User: How does this 94-residue minibinder sit on its target, an anti-sigma factor antagonist from a Bacillota bacterium?

Target: MKIDVRVIGRVLVVDILGELDLNTAPSFRDVVEEQLDANPDINDILLVMRYVTFIDSSGLGVILGRYKRLRPHGGNVIVAAPSPQARKALELSGLAGIIPICDTEDEAWAKAVGV

Starting binder: MRRRRLSKKRLQKLLDELLIVMFLAYKGDFEAAEKLAEEIITTYFFKSPEAEELFEIVAEFYRKVLKGELTKEEYEEFIIELFDKFEEFLEEAQ

Predicted structure:
């Protein structure tokens, strides 16, 4: 798994490549938490999941954990351009009703910045 | 030494299947939901306290669905509760 992070305004953009599973979920959590701790003004997380090849319950759980962290301050987690595997996992778990899914990064960006 | 707790891998599989049961029931496909739930119960029938606690959450959810009382927000709360309990057990698993 590779994780790329960028802070743009009040949005943390997270690009995930490969597997987000029991083995890699702690690394995802630690990377994102470090960014949130260092940048308290971040309001939203935009997760680009275009190249996610596999995701399991551990991966879904750490995504939900980031949502739970942002929710008290009115922030969101938004999934952008998910691979077919990531989309299916989010839909079957019911998380797609909690975490918005956008087909494109532009659409997700507009949602994250409120336009 | 024998352990009665589920492995991390089996706990993940149980969570995945229970989430699907809840999804099917929420969509009104009760036949599919009950068939899958029966398979899960058969698999964990004896000696899995993690399974029993997760089953209780899904059972409460299912009772609300059957009574026609479940809102979308409550469905989402049950999803969150199920993941919270799973993560608690995942930290305890070896």

Model: The structures and binding effects here are all model predictions, so experiments might show something different. The binder uses helices 1 and 4. On helix 1, K8, Q12, L15 and D16 meet the target around L22 and D56 to S58, while L19 and F23 reach target S93 and L92. On helix 4, E76, I79, I80 and F83 cover a largely nonpolar target surface that includes L60, G61, L64, G94, L95 and I98. Around it, binder K72 hydrogen-bonds to the backbone of target G97, D84 forms a salt bridge with target K68, and F86 and L90 touch target S57 and L22.

User: Binder E76 rests against target I98. My colleague expects E76→N to bind more poorly than the starting design. Is that so?

Model: No, it is predicted to bind more strongly, and becomes the best design so far. N76 still touches I98, while binder K72 loses its hydrogen bond to target G97. Removing a charge beside a nonpolar residue may help, though the contacts alone don't explain the gain.

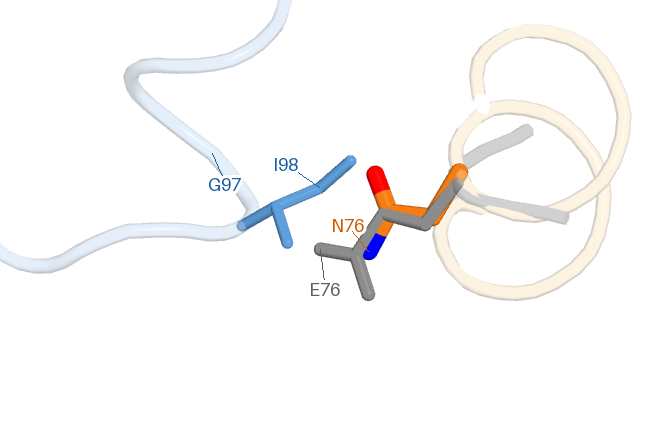
E76→N near target G97 and I98, with the old side chain gray, the new one orange and target residues blue. Throughout, dashed lines are the polar contacts of just the one model drawn; the discussion ignores those that don't recur across predictions.

User: L19, on binder helix 1, lies against target S93. Does L19→E impair predicted binding?

Model: Yes, severely, so leucine stays. The variant cannot be placed reliably on the target. A likely reason is that a carboxylate is costly to shield from water where a hydrocarbon side chain fits.

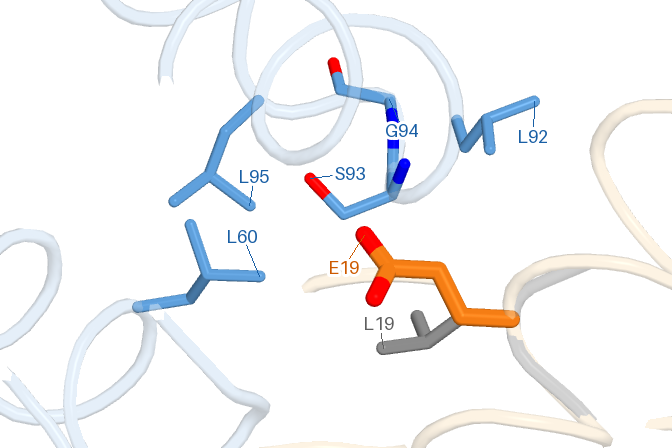
L19→E laid onto the earlier design's pose, with target L60, L92, S93, G94 and L95.

User: Binder N76 touches target I98. Is N76→F an improvement over the best design so far?

Model: No, it is a predicted step backward, and its position on the target is uncertain. A neighboring isoleucine might seem to invite a nonpolar ring, but phenylalanine may be too bulky here. N76 is kept.

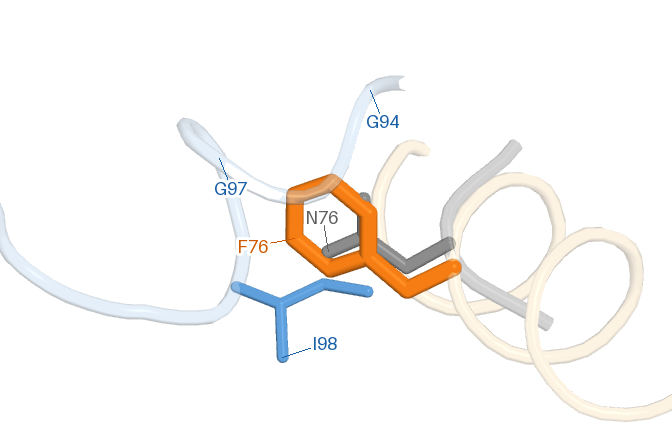
N76→F with target G94, G97 and I98.

User: I79, on binder helix 4, contacts target G94 and I98. Would I79→A weaken modelled binding, as my colleague thinks?

Model: Yes, predicted binding is far weaker, with no dependable bound arrangement. Glycine has no side chain, so isoleucine probably fills the space over target G94 in a way that alanine's methyl group cannot. I79 stays.

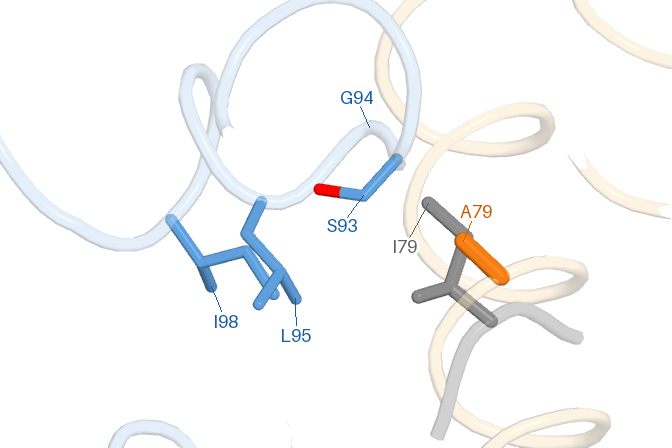
I79→A with target S93, G94, L95 and I98.

User: Further along that helix, E87 only grazes target G61 and V62. Does E87→K hurt?

Model: No, predicted binding is left intact. K87 makes no lasting target contact, which suggests that this position is too peripheral for its charge to matter much. The substitution is not carried forward.

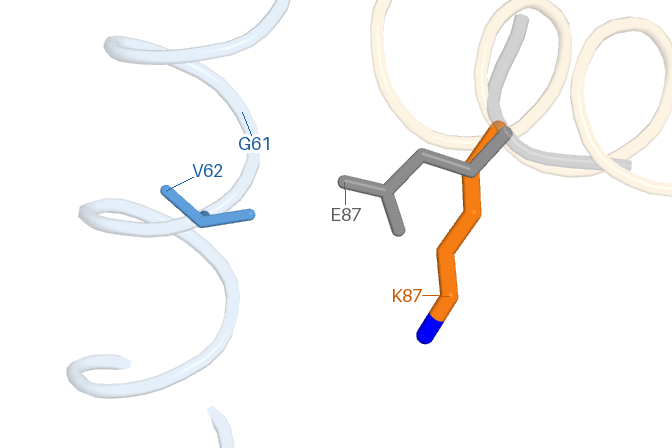
E87→K with target G61 and V62.

User: K72, also on binder helix 4, leans on target G97. Is K72→S an improvement?

Model: No, it is predicted to be on par, so K72 remains. The short serine has no steady hold on the target, implying that the lysine contact contributes little.

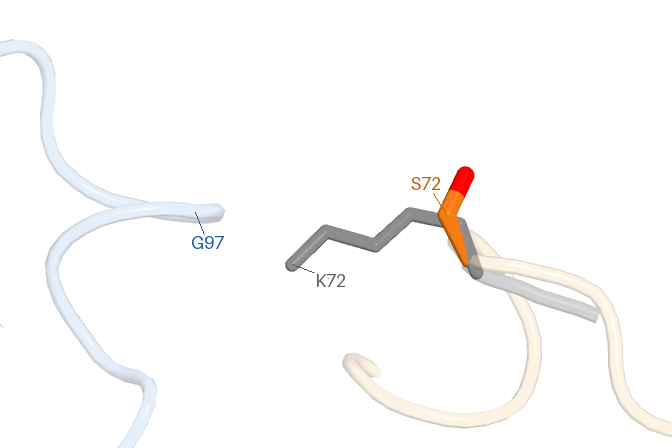
K72→S with target G97.

User: F86 on binder helix 4 now just brushes target S57 and S58. My colleague expects poorer binding from F86→Q. What is your opinion?

Model: It is predicted to bind far more strongly, and becomes the best design so far. Q86 hydrogen-bonds to target S57. An amide that pairs with serine probably suits this polar spot better than a ring making little contact.

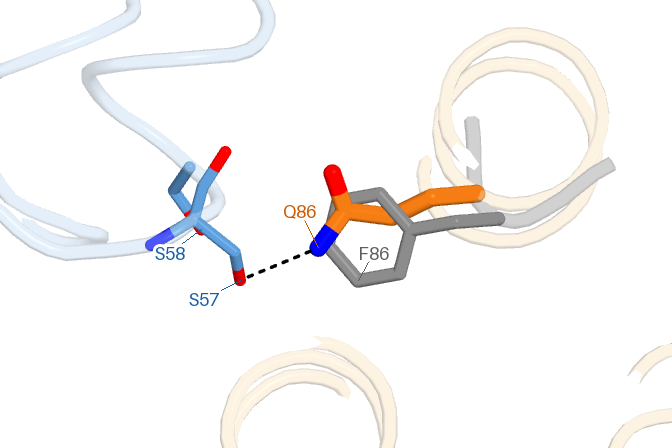
F86→Q with target S57 and S58.

User: In that design, binder K72 scarcely reaches target G97. Does K72→Y impair predicted binding?

Model: Yes, greatly, and it is dropped. Yet Y72 lies against G97 and hydrogen-bonds to its backbone, and binder Q86 gains close contact with target S57. These contacts don't explain the loss. Since serine is tolerated, the ring's bulk is a more plausible cause than the missing charge.

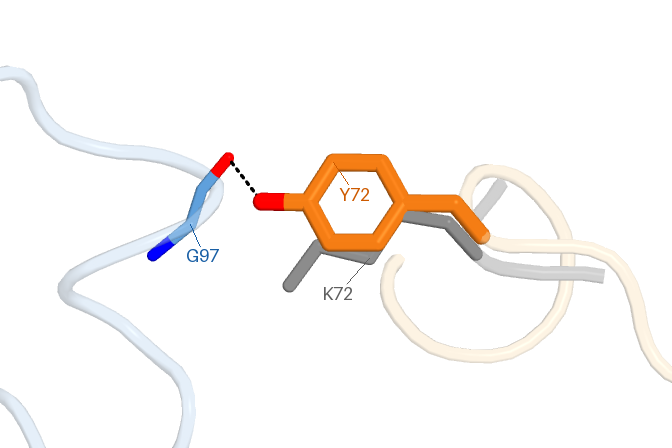
K72→Y with target G97.

User: Back at binder L19, beside target S93, is L19→I an improvement?

Model: No, it is a large step backward in the predictions, with no trustworthy placement on the target. Isoleucine is just as nonpolar but branches closer to the backbone. With glutamate also faring badly, the position seems to need leucine's shape as well as its chemistry, and L19 stays.

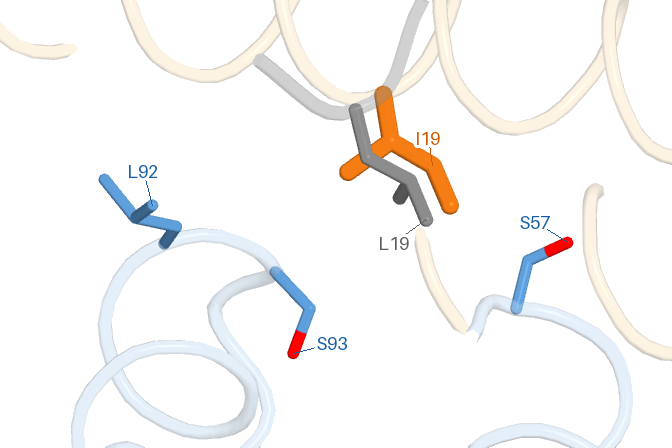
L19→I with target S57, L92 and S93.

User: Q12 on binder helix 1 now touches target D56, and its backbone hydrogen-bonds to target S57. Is Q12→I expected to bind more poorly, as my colleague suspects?

Model: No, modelled binding is stronger, making this the best design so far. I12 keeps both interactions and adds contact with target L22 and S58, while binder Q86 settles against target S57. Isoleucine likely gives the loop residue L22 a nonpolar partner, and the backbone bond needs no polar side chain.

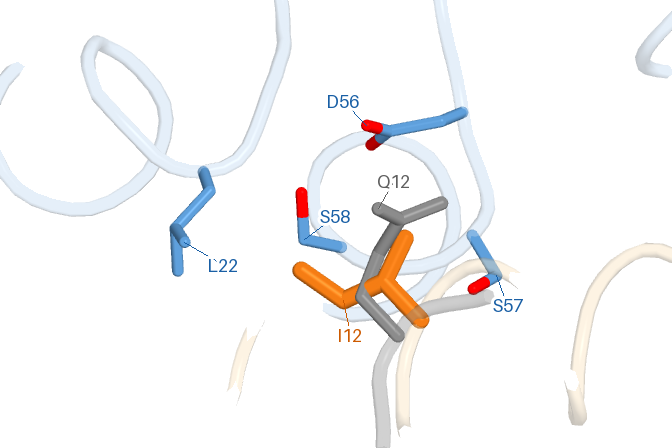
Q12→I with target L22, D56, S57 and S58.

User: A turn further on, binder L15 sits against target S57. Does L15→I do any harm?

Model: No, computed binding is about the same. I15 still touches S57. Binder Q86 gains a hydrogen bond to that serine's backbone, while binder I12 loses contact with target L22, so the shifts may offset each other. L15 is retained.

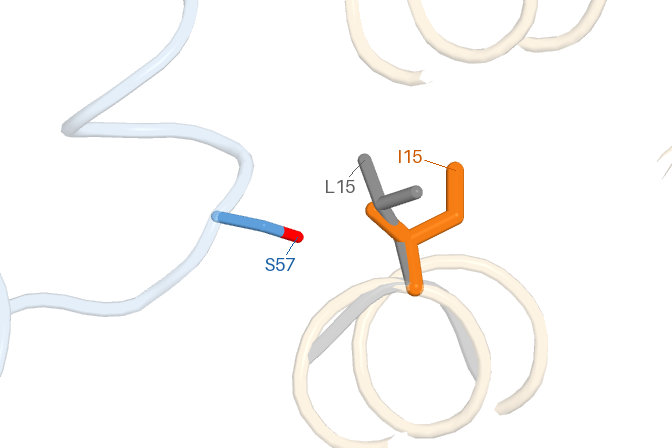
L15→I with target S57.

User: F83 on binder helix 4 contacts target S57, L60, G61, L64 and L95. Is F83→E an improvement?

Model: No, predicted binding is far worse, and no reliable complex emerges. Glutamate would remove the ring's broad surface and put a charge among leucines, both probably costly. F83 stays.

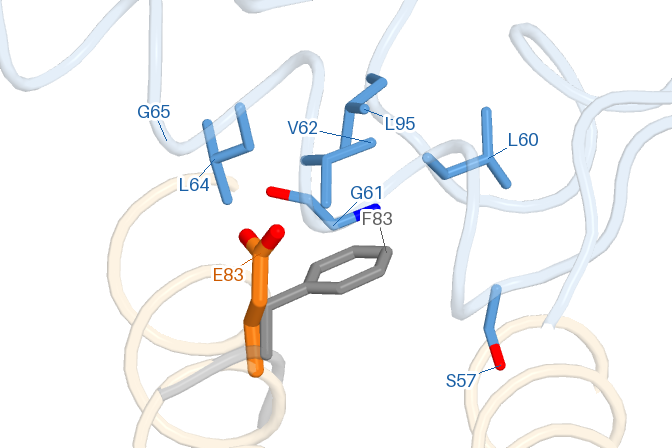
F83→E laid onto the earlier design's pose, with target residues including S57, L60, G61, L64 and L95.

User: What about F83→I, facing that same target patch? My colleague expects weaker binding than in the best design so far.

Model: The prediction agrees with your colleague, so the variant is set aside. Of the ring's partners, I83 keeps only target L64, although binder Q86 gains a hydrogen bond to the backbone of target S57. Isoleucine seems chemically suitable but too small to span the patch.

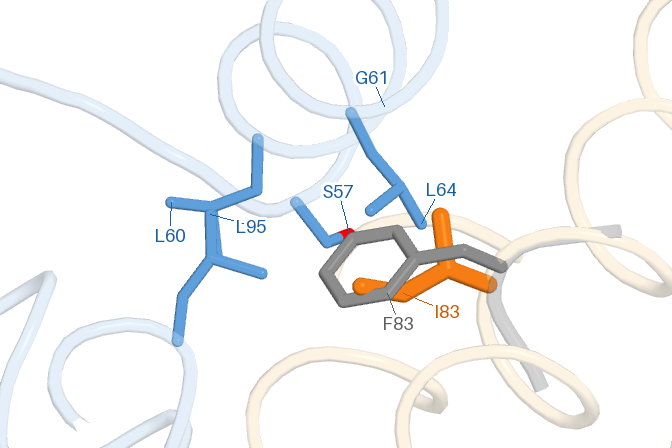
F83→I with target S57, L60, G61, L64 and L95.

User: Y75 on binder helix 4 makes only glancing contact with target G94. Does Y75→W impair predicted binding?

Model: Yes, it does, and Y75 is kept. W75 rests more fully on G94, so the contacts don't account for the decline. The larger ring may be awkward to accommodate.

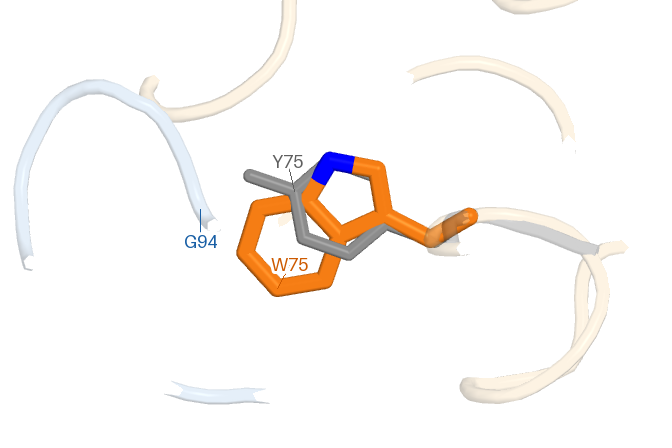
Y75→W with target G94.

User: F23 on binder helix 1 lies across target E91 and L92. Is F23→K an improvement?

Model: No, it is a predicted step backward. K23 hydrogen-bonds to the backbone of E91, but forms no salt bridge and gives up the ring's packing. That bond apparently cannot make up for uncovering target L92, and F23 stays.

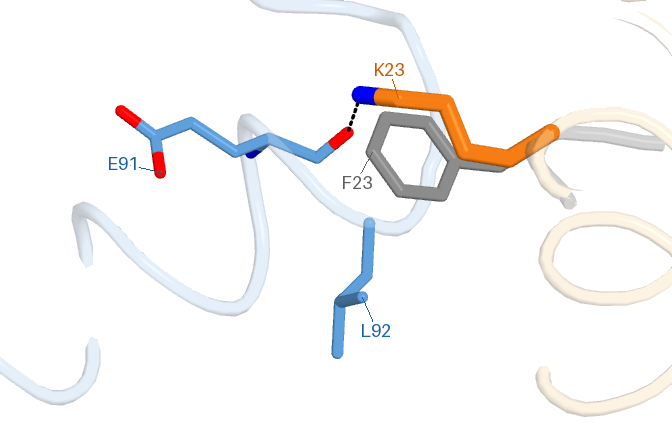
F23→K with target E91 and L92.

User: Binder F83 still spans target S57, L60, G61, L64 and L95. Is my colleague right to expect poorer binding from F83→K?

Model: Yes, predicted binding is far poorer, with no well-defined placement, so it is discarded. Either charge fares very badly here while isoleucine costs less, suggesting that the patch needs a nonpolar side chain first and a broad one second.

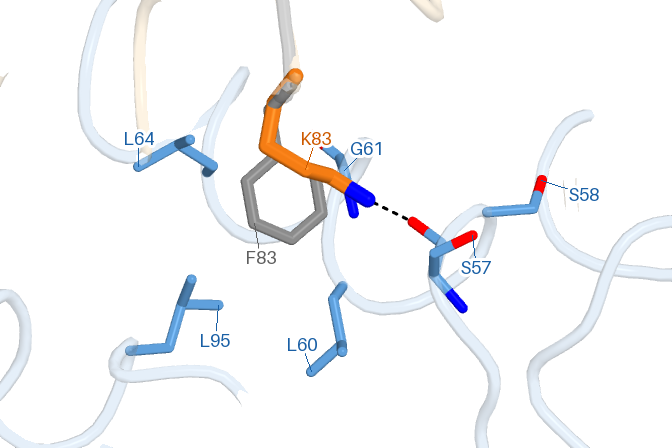
F83→K with target S57, S58, L60, G61, L64 and L95.

User: Does F23→A, replacing the binder ring over target E91 and L92, impair modelled binding?

Model: Yes, it is impaired, and F23 remains. A23 hardly reaches L92. As both alanine and lysine lose ground, the missing ring is the likely common cause.

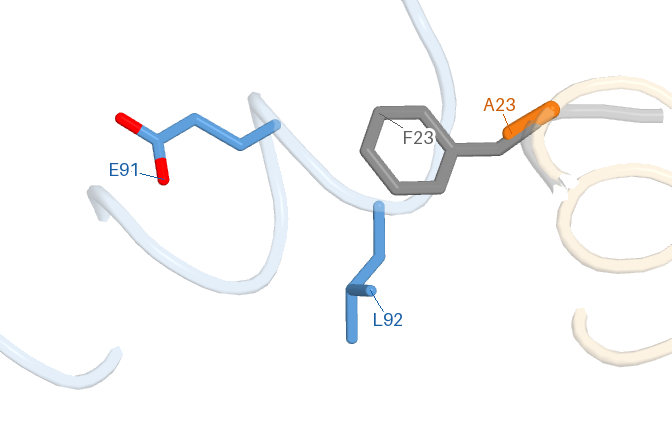
F23→A with target E91 and L92.

User: E38 on binder helix 2 has no persistent contact with the target. Is E38→D an improvement?

Model: No, it is predicted to be on par and is not adopted. D38 doesn't engage the target either, which fits a neutral result. A close approach between the negative charges of binder D16 and target D56 disappears, without evident benefit.

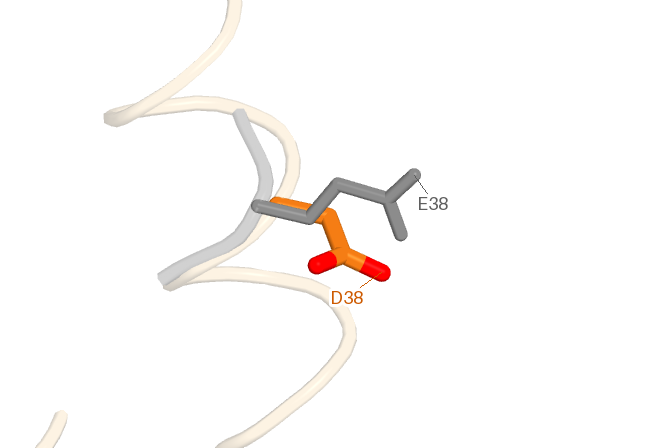
E38→D, with no target residue close enough to be drawn.

User: Which design is best overall?

Model: The Q12→I/E76→N/F86→Q variant is. It is predicted to bind far better than the starting design, and its interface is modelled with confidence.

Final binder: MRRRRLSKKRLIKLLDELLIVMFLAYKGDFEAAEKLAEEIITTYFFKSPEAEELFEIVAEFYRKVLKGELTKEEYNEFIIELFDKQEEFLEEAQ

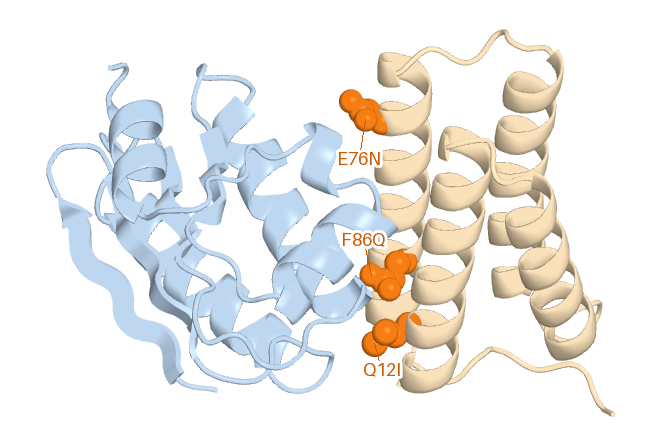
The whole final complex, with the target pale blue, the binder pale orange and the side chains of Q12→I/E76→N/F86→Q as orange spheres.

User: So what does this target want from a binder?

Model: The predictions favor a closely fitted nonpolar center: a broad ring at binder position 83 over target L60, G61, L64 and L95, isoleucine at 79 against target G94 and I98, leucine at 19 by target S93, and a ring at 23 over target E91 and L92.

Around that center, they favor isoleucine at binder position 12 reaching target L22, glutamine at 86 hydrogen-bonding to target S57, and a small neutral amide at 76 beside target I98. Binder D16 also hydrogen-bonds to target S57, I80 touches target L64 and I98, and D84 pairs with target K68, though no variant tests their worth. Binder positions 15, 38 and 87 tolerate the substitutions tried, and 72 accepts serine.

The predictions argue against putting a charge at binder position 19, 23 or 83, shrinking 23, 79 or 83, shifting the branch point at 19, or adding aromatic bulk at 72, 75 or 76, even where the bigger ring makes more contact.